# Designing a minibinder for an archaeal Roadblock/LAMTOR2 protein

An exposed strand edge offers backbone hydrogen bonds, but these say little about which side chains a partner should carry. On this archaeal Roadblock/LAMTOR2 domain-containing protein, such an edge lay beside a largely hydrophobic helix and a loop mixing greasy and charged residues, and a 65-residue minibinder had to accommodate them all. The structures and changes in binding described here are predictions, not measurements.

Target: MKPGEAIKIRGIIGAGIFDVSGRLITYSSKTLTPEQADSTAMLCGTVYNLIGSIASLYSRFCGLRMDPVRRIDIYSSDFAISLMCSSRGCAGIIYNVNEIGKEKVEELLEGMVESIE

Starting binder: MFEIKLVTDKTPEELEKLSKKLEEKIEIYEKKLEKGNMSDSDRDYYIKLLSAKFFIFDLINYNNS

Co-folded model of the target and the binder:
């Protein structure tokens, strides 16, 4: 699924593909400026790397396996950002929590990540 | 203010097993603390175990709700 297809669904504010460093590759949104999309990708990349570092740290010194994170959800007051990464790249969705559920967003993210070339 | 939440593929049973294993390790170090037998390296490891406990607790709460 491409970002342009995702934003047609009610509750989706924006959808994008970015690399693990937080560099925006492509996005679609009716309301986000390119600058806002770049900033969002940077946030997602930063959070992904921070969480990965924390999980790795706990795995090493506690002897507890922390499997790779399936999804990261970032909540603000009125919206959320969910992101999912694979070896090929990352997908992110900005959505209204009152209009769409996180289960549907996860389905969309999986489709977007699978479509990364 | 942002809240950051992780979604894991681990089942509730797997998460509880990890939590129980962590509590067992913590109990060992708490007994050392009671007896005054805690070295500097023991203290460092104990602090890391406590940090991991809070991380696992937050993970359980989000993924089991």
């Amino acid at each position: 699924m491409k970002p342009g297809e995702a934003i047609k669904i009610r509750g989706i504010i924006g959808a994008g593909i970015f690399d693990v460093s937080g560099r925006l590759i492509t996005y679609s949104s009716k309301t986000l400026t390119p600058e806002q999309a770049d900033s969002t990708a940077m946030l997602c990349g930063t959070v992904y790397n921070l969480i990965g570092s924390i999980a790795s740290l706990y795995s090493r010194f506690c002897g507890l396996r922390m499997d790779p994170v399936r999804r990261i959800d970032i909540y603000s007051s009125d919206f959320a950002i969910s992101l999912m990464c694979s070896s090929r790249g990352c997908a992110g969705i900005i959505y209204n929590v009152n209009e769409i559920g996180k289960e549907k967003v996860e389905e969309l993210l999986e489709g977007m990540v699978e479509s990364i070339e | 203010m942002f809240e950051i939440k992780l979604v894991t593929d681990k089942t509730p049973e797997e998460l509880e097993k990890l939590s129980k294993k962590l509590e067992e390790k913590i109990e060992i170090y708490e007994k050392k603390l009671e007896k005054g037998n805690m070295s500097d390296s023991d203290r460092d490891y104990y602090i890391k175990l406590l940090s991991a406990k809070f991380f696992i607790f937050d993970l359980i709460n989000y993924n089991n709700s």

Each mutant was compared with the baseline, the best design up to that point. All substitutions were in the binder.

## Phe2His, Asp9Glu and Lys48Met

Phe2 rested on the target's Ile74, Asp9 formed a salt bridge with its Arg70, and Lys48 lay against its Phe61. The mutant scored far below the starting design and could not be placed reliably on the target. A more polar ring or a longer acid may have disturbed the contacts flanking the binder's strand.

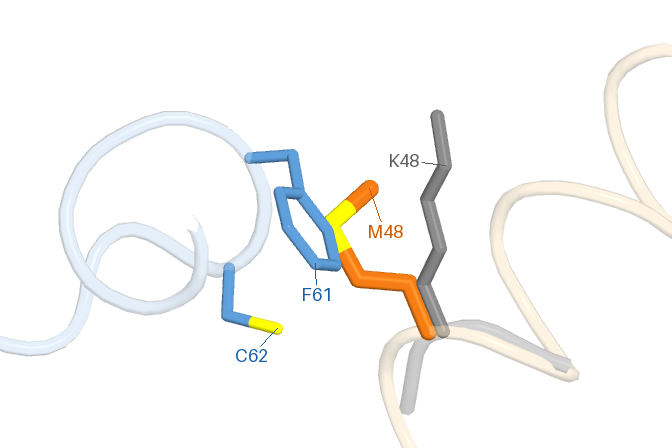
Lys48Met overlaid on the baseline pose near Phe61 and Cys62, with the old side chain gray, the new one orange and target residues blue. Only one of the repeated predictions is pictured each time, with dashes for its possible hydrogen bonds; the description keeps to bonds found in a majority of the models.

## Leu6Phe, Val7Phe and Phe55Leu

Leu6 touched the target's Ile51 and Val69, while Val7 paired through its backbone with Arg70 and Arg71. Phe55 met the target's Ile54, Tyr58 and Met66. Predicted binding was much weaker, with no dependable binding mode. Two new rings may have crowded the strand just as the helix lost one.

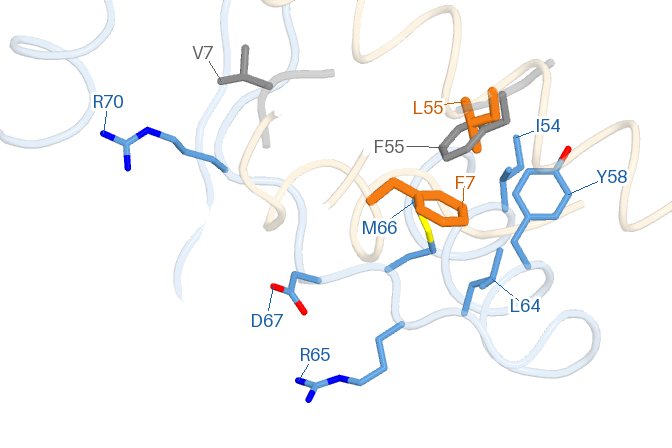
Val7Phe and Phe55Leu overlaid on the baseline pose, with target Ile54, Tyr58, Met66 and Arg70.

## Lys5His, Glu34Lys and Lys48Met

Lys5 shared backbone hydrogen bonding with the target's Asp73 and leaned on its Tyr75. Glu34 had no steady partner, and Lys48 touched target Phe61. The score was essentially unchanged, so the starting design stayed. His5 preserved the lysine's contacts and Lys34 remained unengaged, while Met48 spread across the target's Leu57, Tyr58, Phe61 and Cys62 without a net gain for the mutant.

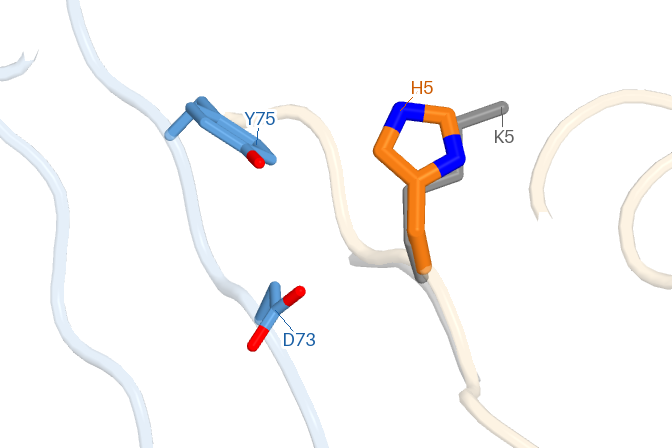
Lys5His beside target Asp73 and Tyr75.

## Lys5His, Lys10Gln and Leu18Glu

Lys5 lay along the target's Asp73 and Tyr75, Lys10 made a salt bridge to its Asp67, and Leu18 touched its Leu64. This mutant was expected to be a stronger binder and became the baseline. Gln10 hydrogen-bonded to the backbone of target Arg65 and Asp67, and Glu18 also reached the Arg65 backbone. Since His5 again changed little locally, the likelier explanation was that these polar side chains satisfied the loop's exposed peptide groups.

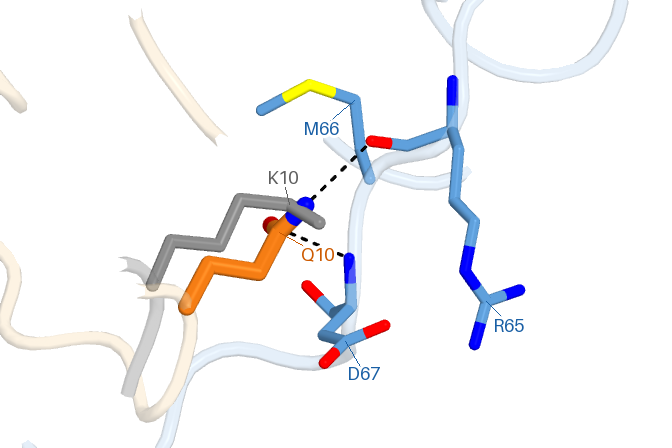
Lys10Gln beside target Arg65, Met66 and Asp67.

## Leu6Val, Thr8Pro and Lys48Met

Leu6 now contacted the target's Ile51, Val69 and Ile72. Thr8 only grazed the target around Pro68, as did Lys48 at Tyr58 and Cys62. The mutant scored about level with the baseline and was not kept. Val6 gave up target Ile72, while Met48 settled against Tyr58, Phe61 and Cys62. Next to the new proline, binder Asp9 traded its salt bridge with target Arg70 for backbone bonding to Pro68, so gains and losses may have cancelled.

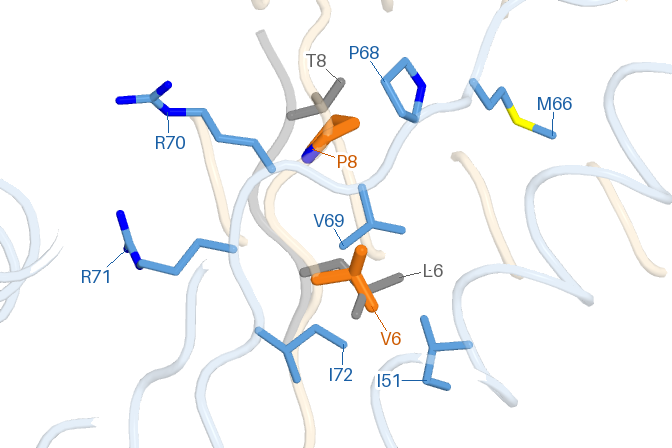
Leu6Val and Thr8Pro with target Ile51, Pro68, Val69, Arg70 and Ile72.

## Gln10Arg, Lys48Gln and Ala52Ser

Gln10 held the target's loop backbone, Lys48 was at the fringe of the interface, and Ala52 sat against target Tyr58. The substitutions were predicted to destabilize the complex greatly. Arg10 kept the bond to target Arg65 but lost Asp67, and binder Glu18 let go of Arg65. Gln48 touched target Phe61, and Ser52 stayed on Tyr58. A positive charge beside the target's arginine, or added polarity against its aromatic rings, could have been responsible.

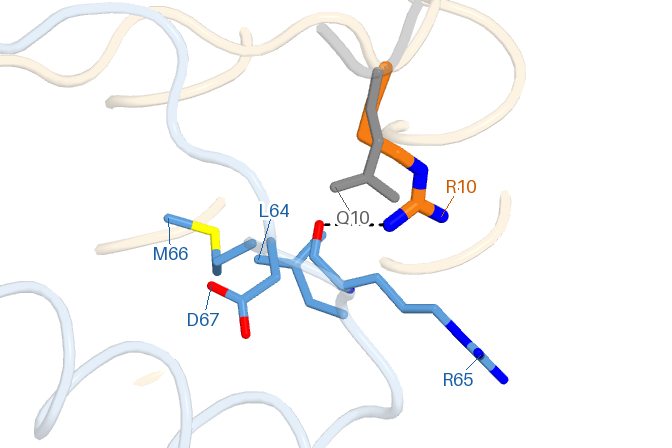
Gln10Arg beside the target loop from Leu64 to Asp67.

## Val7Ala, Lys21Ser and Tyr62Trp

Val7 paired with the target's strand and touched its Arg71, and Lys21 brushed its loop around Leu64. Tyr62 lay against target Asp73 and Tyr75, hydrogen-bonding to both. The mutant was far inferior by the score, and its position on the target was uncertain. Alanine favors a strand less than valine does, and tryptophan lacks tyrosine's hydroxyl, so either might have mattered.

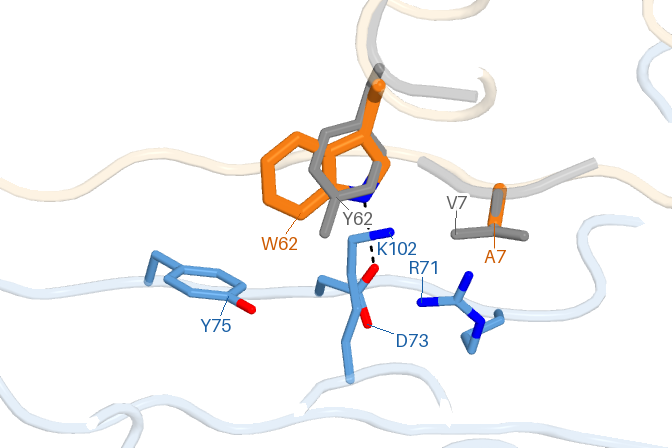
Tyr62Trp and Val7Ala with target Arg71, Asp73, Tyr75 and Lys102.

## Gln10Val, Leu22Met and Leu49Met

Gln10 bonded to the backbone of target Arg65 and Asp67, while Leu22 touched target Leu64 and Leu49 touched Cys62. Predicted binding was weaker. Val10 lay against the target's Leu64 and Met66, Met22 shifted to its Cys62, and Met49 to its Phe61. Valine's side chain cannot hydrogen-bond, and binder Glu18 also lost its hold on Arg65, suggesting that greasy contacts did not replace the polar ones.

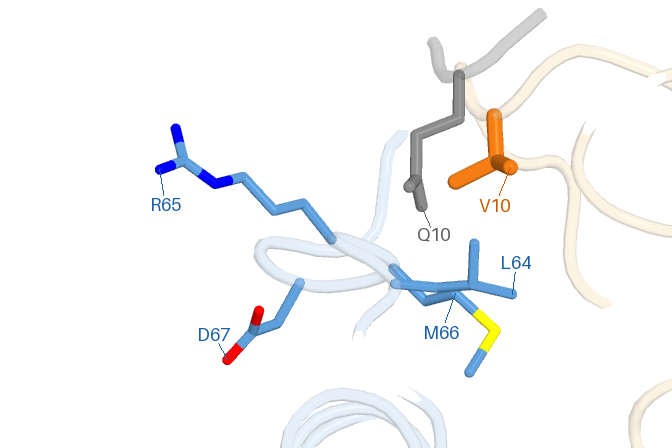
Gln10Val beside target Leu64, Arg65, Met66 and Asp67.

## Leu49Tyr, Ala52Met and Tyr62Ala

Leu49 and Ala52 faced the target's Cys62 and Tyr58, respectively, and Tyr62 engaged its Asp73 and Tyr75. The score fell far below the baseline's, and no credible docked arrangement emerged. Larger side chains may have pushed the helices apart, while Ala62 could supply neither the ring nor the hydroxyl of tyrosine.

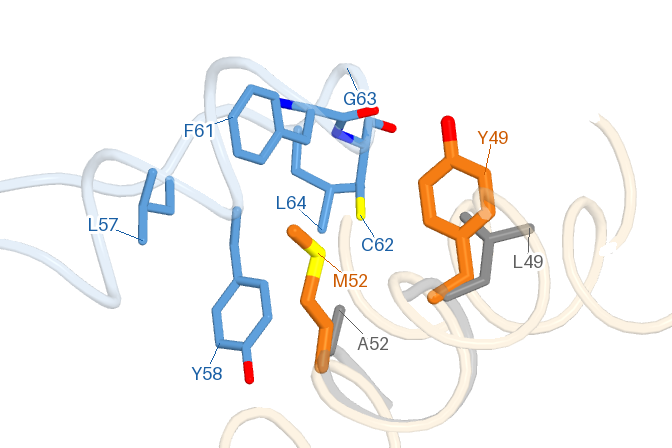
Ala52Met and Leu49Tyr overlaid on the baseline pose, with target Leu57, Tyr58, Phe61 and Cys62.

## Glu3Leu, Val7His and Ser51Thr

Glu3 and Val7 made backbone bonds to the target's strand, at Tyr75 and at Arg70 and Arg71. Ser51 hydrogen-bonded to target Tyr58. This mutant was expected to be a much weaker binder, and the model could not settle its placement. Losing the β-branched valine may have loosened strand pairing, although the other substitutions could equally have contributed.

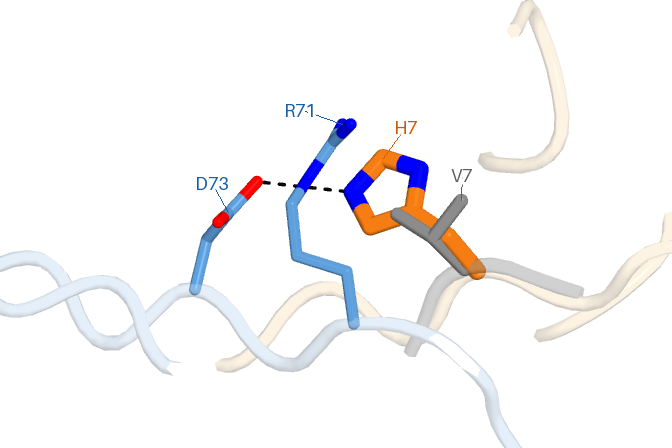
Val7His beside target Arg71 and Asp73.

## Met1Ser, Leu6Val and Lys48Met

Met1 skimmed the target's Tyr75 and Ser76, Leu6 met its Ile51, Val69 and Ile72, and Lys48 grazed its Tyr58 and Cys62. Together the substitutions were predicted to stabilize the complex, and all were carried forward. Ser1 remained peripheral, Val6 kept target Ile51 and Val69, and Met48 lay across Tyr58, Phe61 and Cys62, a good match for an uncharged, flexible chain. Binder Glu14 gained a salt bridge to target Arg65.

Val6 and Met48 had made no net difference alongside Pro8. Here binder Asp9 kept its salt bridge, so the proline may have masked a benefit, though Ser1 could also have helped.

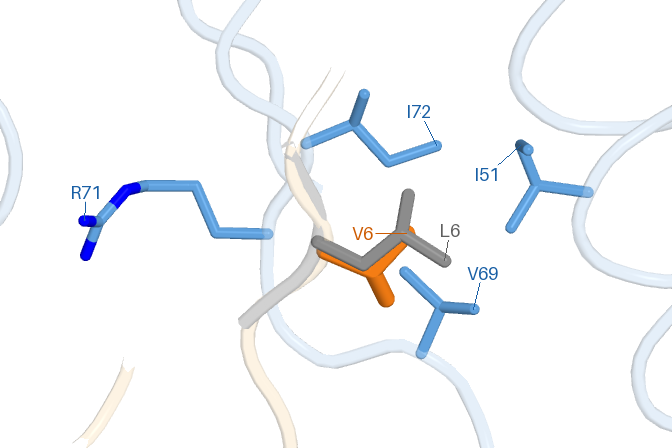
Leu6Val with target Ile51, Val69, Arg71 and Ile72.

## Leu22Ala, Ser39Thr and Leu59Met

Leu22 touched the target's Leu64, Ser39 had no lasting partner, and Leu59 just reached target Met66. The mutant was superior by the score and became the baseline. Each new residue kept much the same relationship to the target, while binder Gln10 lost its contact with Met66 and Lys21 a bond to the Gly63 backbone. The contacts did not explain the improvement.

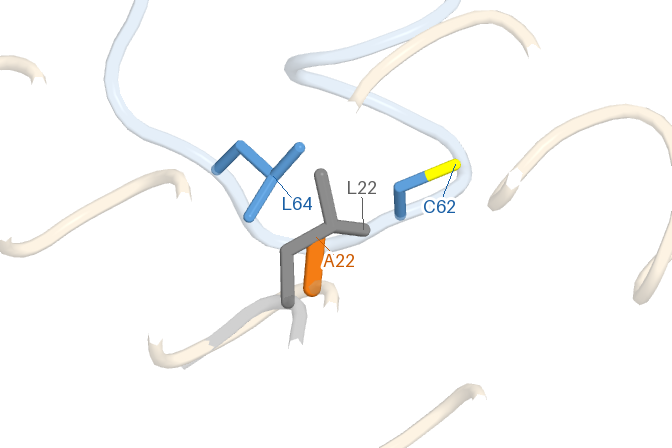
Leu22Ala beside target Cys62 and Leu64.

## His5Asn, Glu14Lys and Ala52Leu

His5 paired with the target's Asp73 and rested on its Tyr75, Glu14 formed a salt bridge with its Arg65, and Ala52 abutted its Tyr58. Predicted binding was far weaker, leaving no trustworthy model of the complex. Charge reversal opposite the arginine, crowding by leucine and asparagine's poor strand preference were all plausible causes.

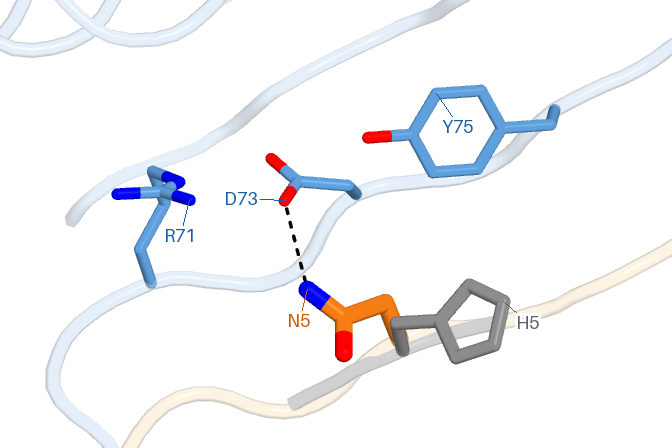
His5Asn with target Arg71, Asp73 and Tyr75.

## Lys21Asn, Phe55Ile and Ser65Asp

Lys21 lay on the target's Leu64, and Phe55 spanned its Ile51, Ala55, Tyr58 and Met66. The binder's Ser65 brushed target Lys102. This mutant scored below the baseline. Ile55 touched target Ile51, Ile54 and Met66 but not Tyr58, which now hydrogen-bonded to binder Asn21 and Glu18. Asp65 found no steady partner, and binder Glu14 lost its salt bridge. Removing the ring may have let the neighboring contacts rearrange unfavorably.

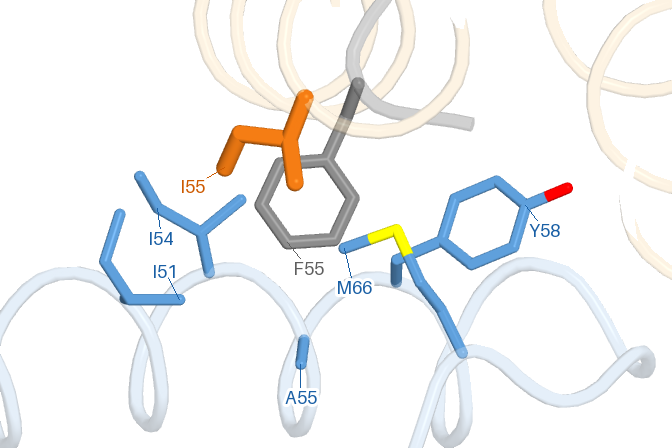
Phe55Ile among target Ile51, Ile54, Ala55, Tyr58 and Met66.

## Glu3Gln, Gln10Trp and Lys21Asp

Glu3 paired with target Tyr75, Gln10 bonded to the backbone of Arg65 and Asp67, and Lys21 touched Leu64. The complex was predicted to be strongly destabilized. Gln3 preserved the pairing, but Trp10 lost the bond to target Arg65, Asp21 scarcely reached Leu64, and binder Glu14 lost its salt bridge. The bulky indole and the short acid probably fitted the loop poorly.

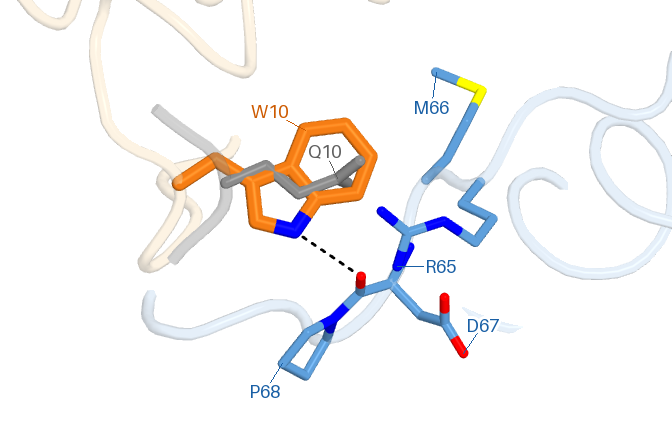
Gln10Trp beside target Arg65, Met66, Asp67 and Pro68.

## His5Val, Val7Glu and Phe55Ile

His5 and Val7 paired with the target's strand, their side chains meeting its Tyr75 and Arg71, while Phe55 covered the hydrophobic patch around target Tyr58. The mutant was much inferior by the score and had no reliable placement. Ile55 had remained docked in its earlier mutant, so the strand substitutions probably added to the damage, despite putting an acid near the target's arginines.

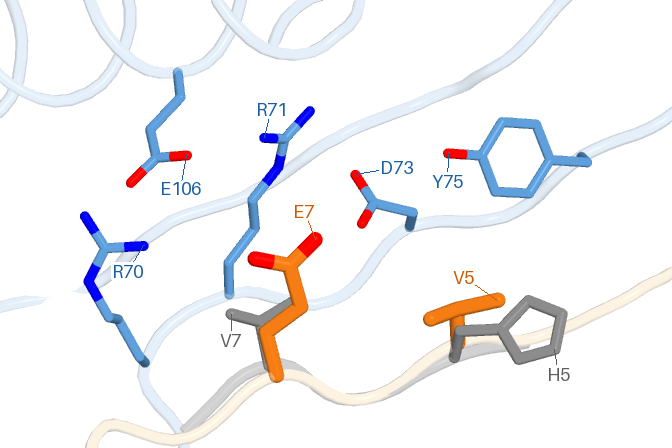
Val7Glu and His5Val with target Arg70, Arg71, Asp73, Tyr75 and Glu106.

## Tyr45Lys, Phe55Trp and Tyr62Asp

Tyr45 bonded to the backbone of target Phe61 and touched Cys62. Phe55 occupied the hydrophobic patch, and Tyr62 engaged target Asp73 and Tyr75. A far weaker binder was expected from this combination. Trp55 retained the phenylalanine's contacts and added target Ile54, but Lys45 only grazed Phe61 and Asp62 only grazed Lys102. Losing both tyrosines' hydrogen bonds and ring contacts seemed the likelier cause.

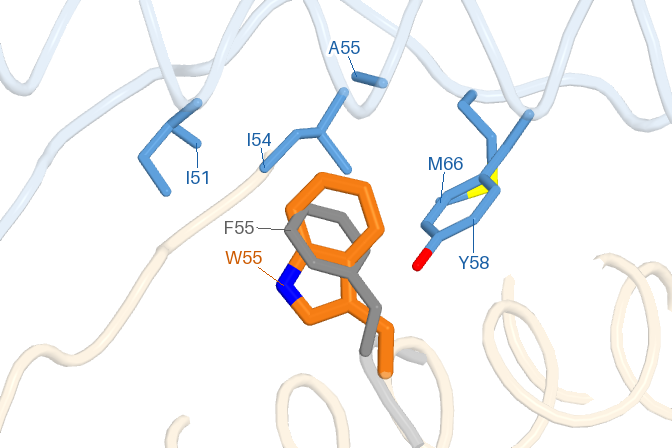
Phe55Trp among target Ile51, Ile54, Ala55, Tyr58 and Met66.

## His5Lys, Gln10Asn and Glu18Ala

His5 rested on target Tyr75, and Gln10 and Glu18 both bonded to the target's loop backbone. Predicted binding was about the same, and the baseline stood. Lys5 matched the histidine's contacts, Asn10 kept a bond to the backbone of target Arg65, and Ala18 touched Leu64. Although binder Glu14 lost its salt bridge, a shorter amide and some new packing apparently sufficed.

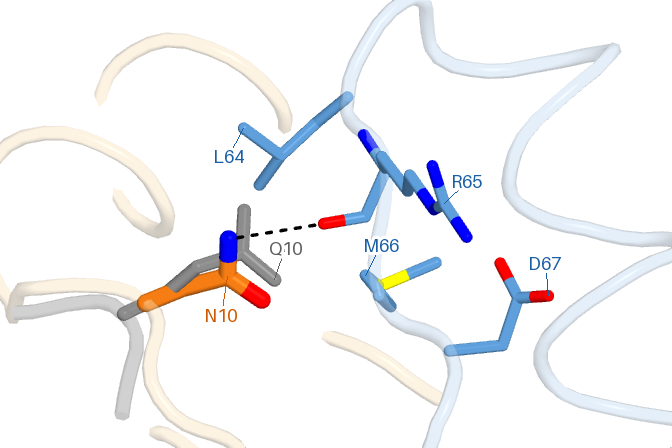
Gln10Asn beside target Leu64, Arg65, Met66 and Asp67.

## The final design

The best design was the mutant that introduced Leu22Ala, Ser39Thr and Leu59Met. It also carried Met1Ser, Lys5His, Leu6Val, Lys10Gln, Leu18Glu and Lys48Met. It scored far above the starting design, with a confidently predicted interface.

Final binder: SFEIHVVTDQTPEELEKESKKAEEKIEIYEKKLEKGNMTDSDRDYYIMLLSAKFFIFDMINYNNS

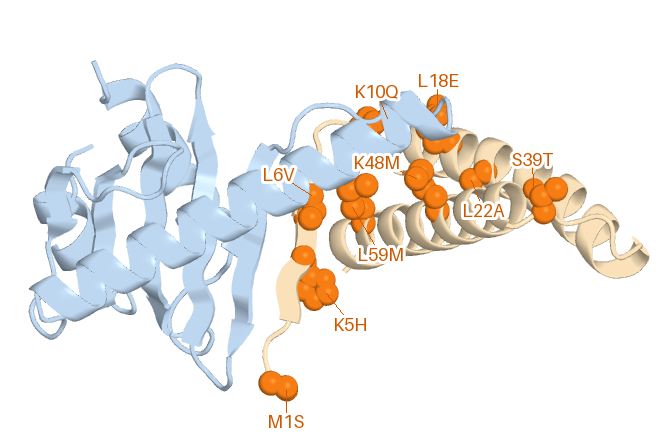
The final complex, with the target pale blue, the binder pale orange and side chains that differ from the start as orange spheres.

## What this target wants from a binder

Because substitutions always came in groups, these preferences are inferences. Along the target's edge from Arg70 to Tyr75, the predictions favor a paired binder strand with Val7, a modest aliphatic residue at 6, and histidine or lysine at 5. Binder Asp9 complements target Arg70, and Tyr62 supplies a ring and hydroxyl against Asp73 and Tyr75.

Against the target's helix, they favor binder Phe55 over the hydrophobic patch, a small Ala52 facing Tyr58, and Met48 and Tyr45 near Phe61 and Cys62. At the target's loop, they favor a neutral amide at binder position 10 to bond with the backbone, and Lys21 against Leu64. Binder Glu14 and Glu18 suit target Arg65, although a mutant without those contacts held level.

The predictions argue against arginine or hydrophobic residues at binder position 10, enlarging Ala52, shortening Lys21, and replacing Val7, Phe55 or Tyr62: every mutant containing such a substitution scored below its baseline.